# A nanobody against an acylphosphatase

The target was an acylphosphatase from unclassified Elusimicrobiota.

Target sequence: MVESCHIIFKGRVQGVGFRYTVMDIARTYPVKGFVRNLITGDVEVKVEGEKKIIEDFIKSIEKEMKRYIRKSEIDWGEYSGEFSKFEVRF

Starting nanobody, numbered sequentially along the chain: QVQLQESGGGLVQAGGSLRLSCAASGSTFSDYDMGWYRQAPGKLRELVAAIASNGRTFYADSVKGRFTISRDNAKNTVYLQMNSLKAEDTAVYYCNADLGSGGLFGAYWGQGTQVTVSS

A model of the two together, with the target as the first chain:
């Protein structure tokens, strides 16, 4: 079953290559969605795929960027089907 | 607000080299993450290389070991050194600037520079 997940990463997460790290990780998972910087200083990820795959994807991001992340706000929702790839959005 | 101008594109033989430049104006260069993207006809724009405001670099797998991104804060310029060029590197290359830190809003793109690799 495919699902949708919305994550806000808080901390010193901009200017440290966070978005590009997420892109590298996303290439190894069958997921679609986006990553972007928010004007609040946070990094937003919206991702769709199988739930277990999304969980592993998030764990990989948190492992790689642990020293920068103060908090991860995770919100699960219903699959939209709106994404054809995983991309940096601006 | 940032304005970006790419240069250095052109026609080059396979195996050759080019260096792309992207001059930034109108804002503090060091506050932005800088990147190079490329788009071939009929394909989606893809990330080639990026350099974060803290100096950390990233490369697409297809260009690792061949391309090098760097930045010169004194000249407000980011470079892409492209070595061992292949036909599949043919594309329009775009410079991108986006928030690295601080409160400035927006992402900025250059107009692009054509790179054509002939075999």
């Amino acid at each position: 079953m495919v699902e949708s997940c919305h994550i806000i990463f808080k901390g010193r997460v901009q200017g440290v290559g966070f978005r590009y790290t997420v892109m590298d990780i996303a290439r190894t998972y069958p997921v679609k969605g986006f990553v972007r910087n928010l004007i609040t200083g946070d990094v937003e990820v919206k991702v769709e795929g199988e739930k277990k795959i999304i969980e592993d994807f998030i764990k990989s991001i948190e492992k790689e960027m642990k020293r920068y992340i103060r908090k991860s706000e995770i919100d699960w929702g219903e699959y939209s089907g709106e994404f054809s790839k995983f991309e940096v959005r601006f | 607000q940032v304005q970006l101008q790419e240069s250095g594109g052109g026609l080059v033989q396979a195996g050759g080299s080019l260096r792309l430049s992207c001059a930034a104006s109108g804002s503090t260069f060091s506050d932005y993450d800088m990147g190079w993207y490329r788009q071939a006809p009929g394909k989606l724009r893809e990330l080639v290389a990026a350099i974060a405001s803290n100096g950390r670099t990233f490369y697409a797998d297809s260009v690792k070991g061949r391309f090098t991104i760097s930045r010169d804060n004194a000249k407000n310029t980011v470079y892409l050194q492209m070595n061992s060029l292949k036909a599949e590197d043919t594309a329009v290359y775009y410079c991108n600037a986006d928030l690295g830190s601080g409160g400035l809003f927006g992402a900025y793109w250059g107009q692009g520079t054509q790179v054509t690799v002939s075999s």

All structures and binding effects described here were computed, not measured.

## The helix around target Y20

In round 1, F58D with G103F was predicted to be strongly unfavorable for binding. In the binder's CDR2, F58 had rested against target Y20, while G103 in CDR3 had no steady partner. The variant could not be placed reliably on the target. Trading a ring for a carboxylate may have removed useful packing, but neither edit was tested alone.

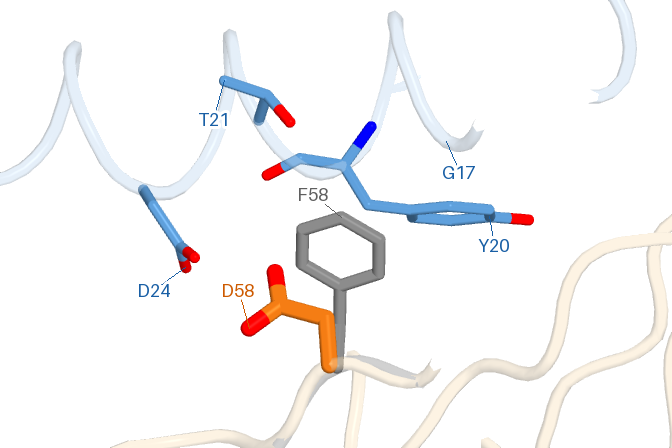
F58D near target Y20 and D24, with the variant laid onto the earlier pose; the old side chain is gray, the new one orange and target residues blue. Here and below, any dashes link polar atoms that lie close in one sampled model; the discussion ignores those that don't recur across predictions.

Round 2 paired D33N with N96Y, and one would expect this variant to bind far more weakly than the current lead, still the starting design. The binder's D33, in CDR1, had formed a salt bridge with target R19 and touched Y20, while N96 in CDR3 had met target F90. No dependable pose emerged. Either the lost charge or the added bulk could have been responsible.

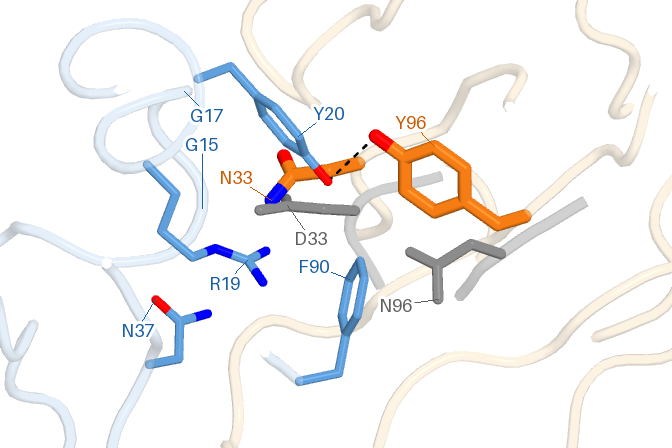
D33N and N96Y with target R19, Y20 and F90.

In round 3, the predicted effect of R56Y on binding was favorable. The CDR2 arginine had hydrogen-bonded to the backbone of target V16 and formed a salt bridge with E64. Tyrosine instead lay against target G17, Y20 and T21 and hydrogen-bonded to T21 and D24. Nearby, binder A52 gained contact with target Y20 as L47 lost it, binder N54 picked up the bond to the V16 backbone, and binder D61 packed against target R27. A ring with a polar tip apparently suited this partly polar helix face, and R56Y entered the current lead.

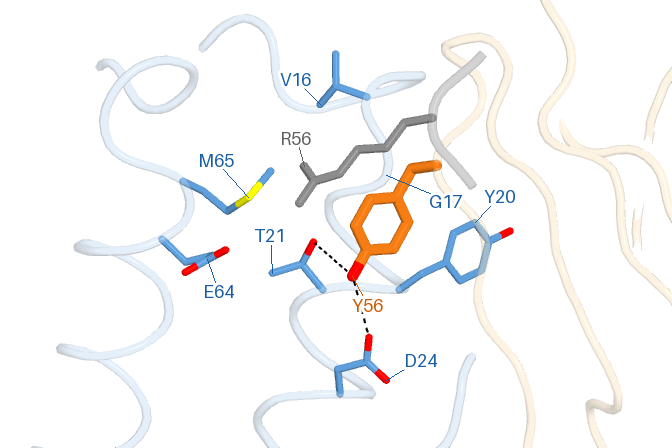
R56Y among target V16, Y20, T21, D24 and E64.

## CDR3 and the surface around target I39

Round 4 brought S101A, which was computed to favor binding. Serine in this CDR3 position had hydrogen-bonded through its backbone to target Q14. Alanine kept that bond and added contact with target I39, probably because a methyl group made a better neighbor for isoleucine than a hydroxyl did. The edit was carried forward.

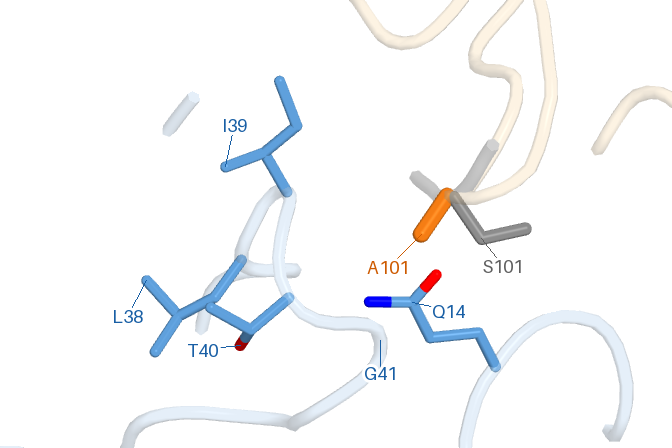
S101A beside target Q14 and I39.

Round 5 combined F58K and F105L, a variant expected to bind much less tightly than the current lead. Binder F58 had by then covered target Y20, M23, D24 and R27, and F105 in CDR3 had covered target N37, L38 and I39. With both rings gone, the placement became uncertain. Lysine might also have been repelled by R27, though the two edits could not be judged separately.

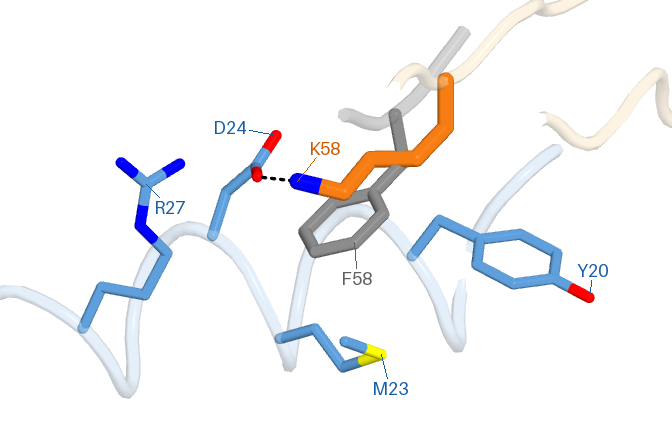
F58K facing target Y20, M23, D24 and R27.

## CDR2 along the target helix

In round 6, the modelled effect of T57F on binding was strongly detrimental. The binder's threonine had only grazed target D24, and phenylalanine found no steady partner. Binder D61 also stopped packing against target R27. These small changes did not explain so large a setback.

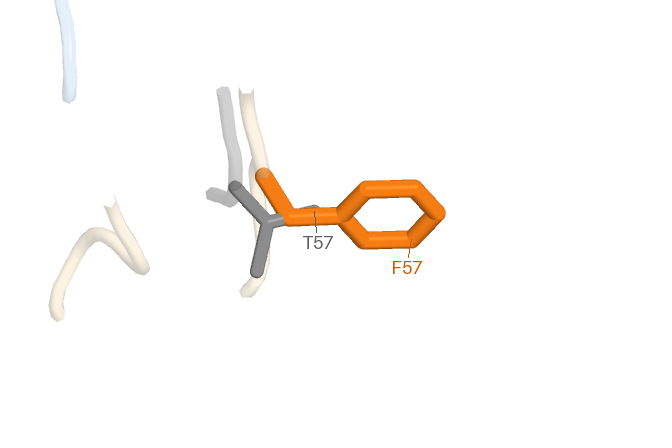
T57F, with no target residue close enough to be drawn.

Round 7 tested F58L alone, and the prediction was strongly unfavorable. Leucine still reached target Y20 and M23 but no longer D24 or R27. Hydrophobicity was evidently not enough here, and the broad face of a ring seemed necessary to span the helix.

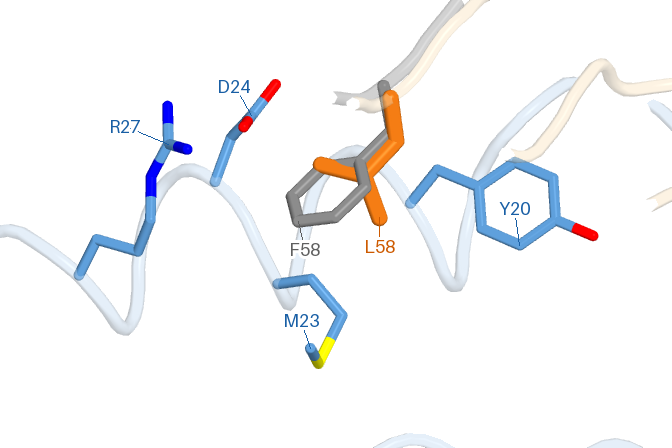
F58L against target Y20, M23, D24 and R27.

One would expect the A52L variant of round 8 to bind far more weakly than the current lead. The binder's alanine had sat against target Y20, and with leucine no trustworthy complex was obtained. There was probably too little room for a branched side chain.

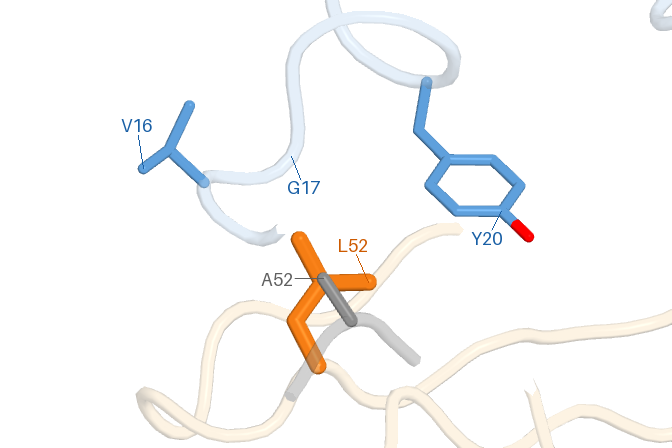
A52L near target V16, G17 and Y20.

In round 9, the computed effect of Y59E with N96M was strongly detrimental. Binder position 59 kept its backbone hydrogen bond to target R27, and methionine packed against target F90, which asparagine had by then only brushed. The contacts gave no reason for the decline, and neither edit could be singled out.

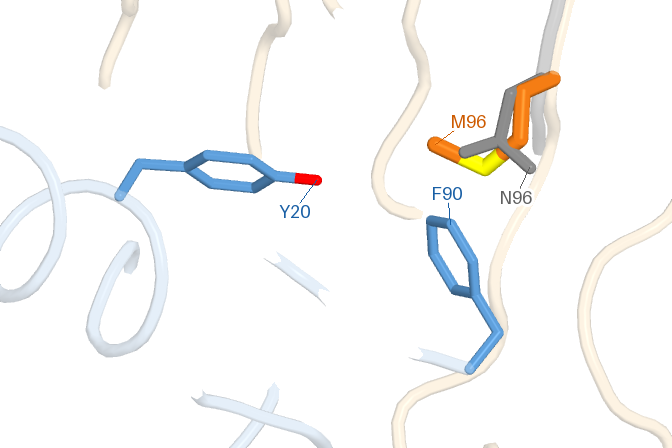
N96M with target Y20 and F90.

## Around target V16, Y20 and F90

Round 10 joined Y32H and N54T, together predicted to be favorable. In CDR1, histidine lightly touched target G15, where tyrosine had made no steady contact. In CDR2, threonine stayed against target V16 but gave up asparagine's hydrogen bond to its backbone. Binder D33 gained contact with target G15 and a hydrogen bond to the G17 backbone, and binder D98 packed against target R19, while binder Y56 left G17. The pair may have seated CDR1 better on this glycine-rich loop. Both edits joined the current lead, their separate contributions unknown.

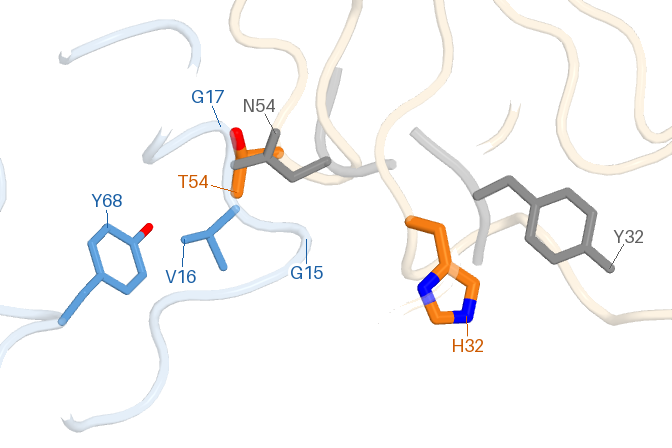
N54T and Y32H around target G15, V16 and G17.

Round 11 introduced A50Y, expected to bind much more weakly than the current lead. The CDR2 alanine had lain against target Y20, and the tyrosine variant had no convincing pose. A large ring probably took up space that the target's own tyrosine needed.

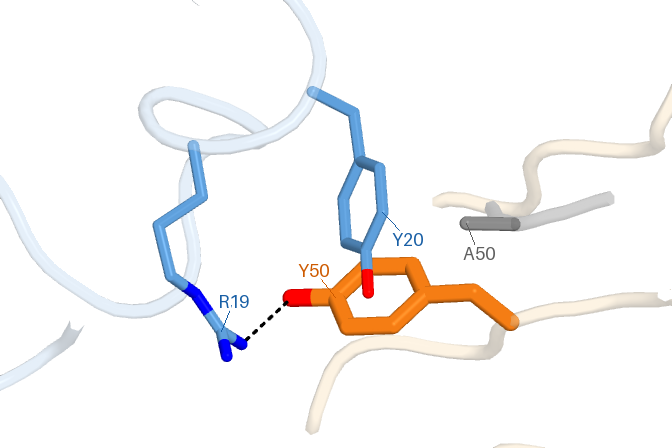
A50Y beside target R19 and Y20.

In round 12, the predicted effect of A107M on binding was strongly detrimental. Like the CDR3 alanine before it, methionine touched target F90, but binder D98 lost its contact with that ring. The longer side chain may have disturbed the way several binder residues enclosed F90.

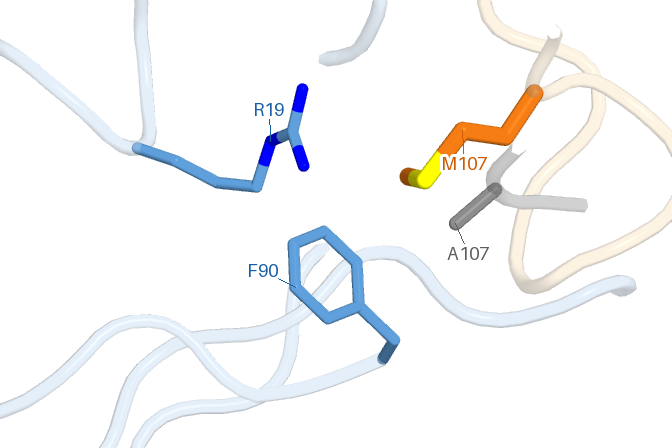
A107M near target R19 and F90.

Round 13 made the edit T54V, computed to be unfavorable. Both side chains packed against target V16, so the contacts did not account for the difference. Valine is shaped like threonine but has a methyl in place of the hydroxyl, which suggested that some polarity was useful here.

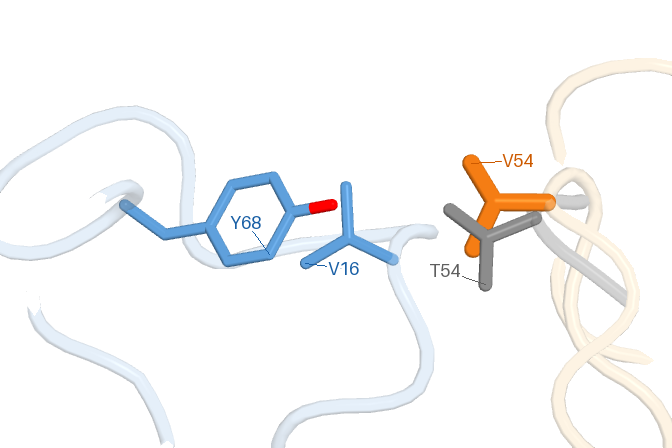
T54V with target V16 and Y68.

## The target helix and its flanking loops

One would expect the F58Y variant of round 14 to bind about as tightly as the current lead. Tyrosine covered target Y20, M23, D24 and R27 just as phenylalanine had. This supported the idea that the ring mattered, with the hydroxyl tolerated but adding no evident benefit. The current lead kept F58.

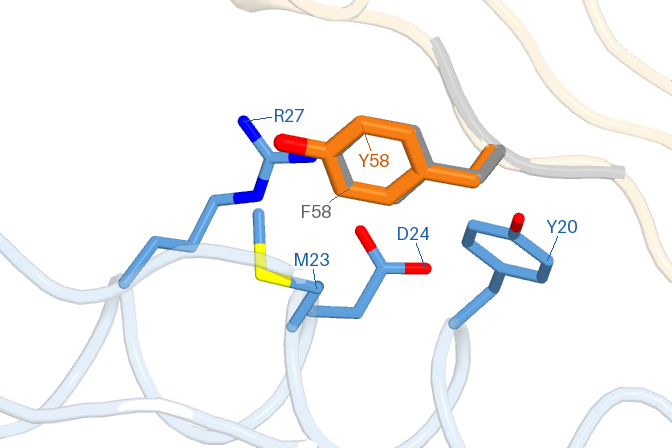
F58Y across target Y20, M23, D24 and R27.

In round 15, the modelled effect of T54L with A101M was strongly detrimental. Leucine remained against target V16. Methionine packed on target I39, but the backbone hydrogen bond to Q14 disappeared, and binder F105 lost target N37 and L38. The larger residue may have displaced CDR3, although removing the hydroxyl at position 54 could also have contributed.

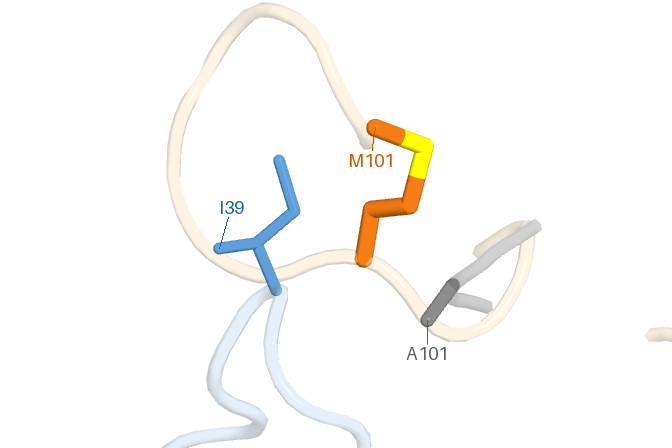
A101M beside target I39, with the old binder laid onto the new pose.

Round 16 tried D33H, predicted to be strongly unfavorable. The binder's aspartate had touched target G15 and Y20, hydrogen-bonded to the G17 backbone and paired with R19. With histidine, no reliable binding arrangement was found. Together with round 2, this pointed to a need for a compact, negatively charged side chain.

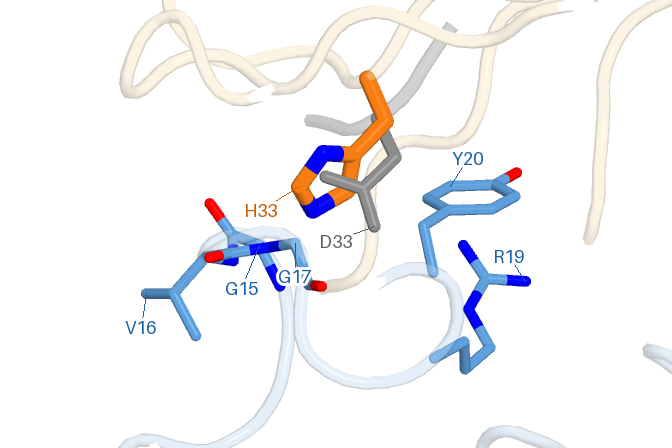
D33H among target G15, G17, R19 and Y20.

The A52F variant of round 17 would be expected to bind far more weakly than the current lead. The binder's alanine had only skimmed target V16 and G17 at this stage, yet phenylalanine left the pose unresolved. As with leucine, crowding was the likely cause, so light contact had not meant spare room.

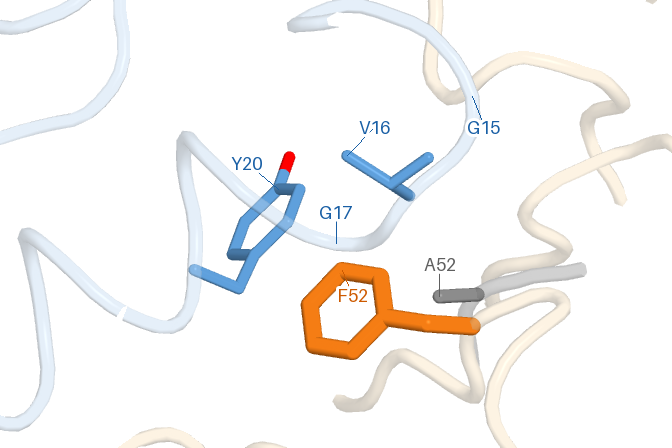
A52F near target V16, G17 and Y20.

## What the target wants from a binder

The best design was the lead from round 10, carrying Y32H, N54T, R56Y and S101A. It had a confidently modelled interface and was predicted to bind far better than the starting nanobody.

Final sequence: QVQLQESGGGLVQAGGSLRLSCAASGSTFSDHDMGWYRQAPGKLRELVAAIASTGYTFYADSVKGRFTISRDNAKNTVYLQMNSLKAEDTAVYYCNADLGAGGLFGAYWGQGTQVTVSS

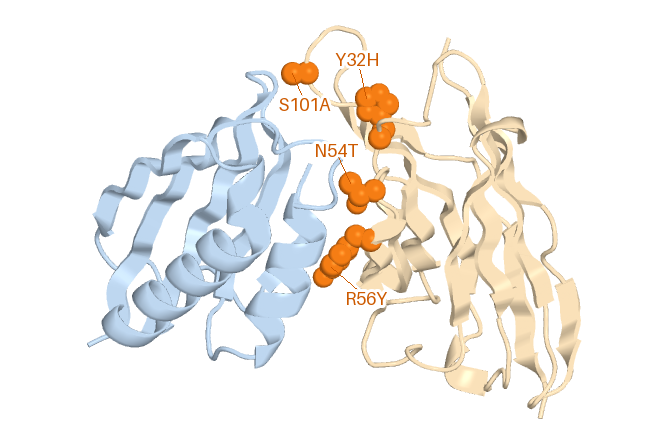
The whole final complex, with the target pale blue, the binder pale orange and side chains that differ from the start as orange spheres.

The predictions favored aromatic cover for the target's Y20 helix: tyrosine at binder position 56, hydrogen-bonding to target D24, and phenylalanine or tyrosine at 58, reaching target R27. They also favored aspartate at 33, opposite target R19, and alanine at 50, 52, 101 and 107. Beside target V16, threonine at 54 did better than valine.

Other parts of the modelled interface were never varied alone. Binder D98 and D61 formed salt bridges with target R19 and R27, respectively, binder F105 covered target N37 through I39, and the framework's Y37 and W109 packed against target F90.

The predictions argued against enlarging those alanines or T57, removing the ring at 58, and replacing the aspartate at 33. Added bulk repeatedly fared poorly, even where it kept or gained a contact.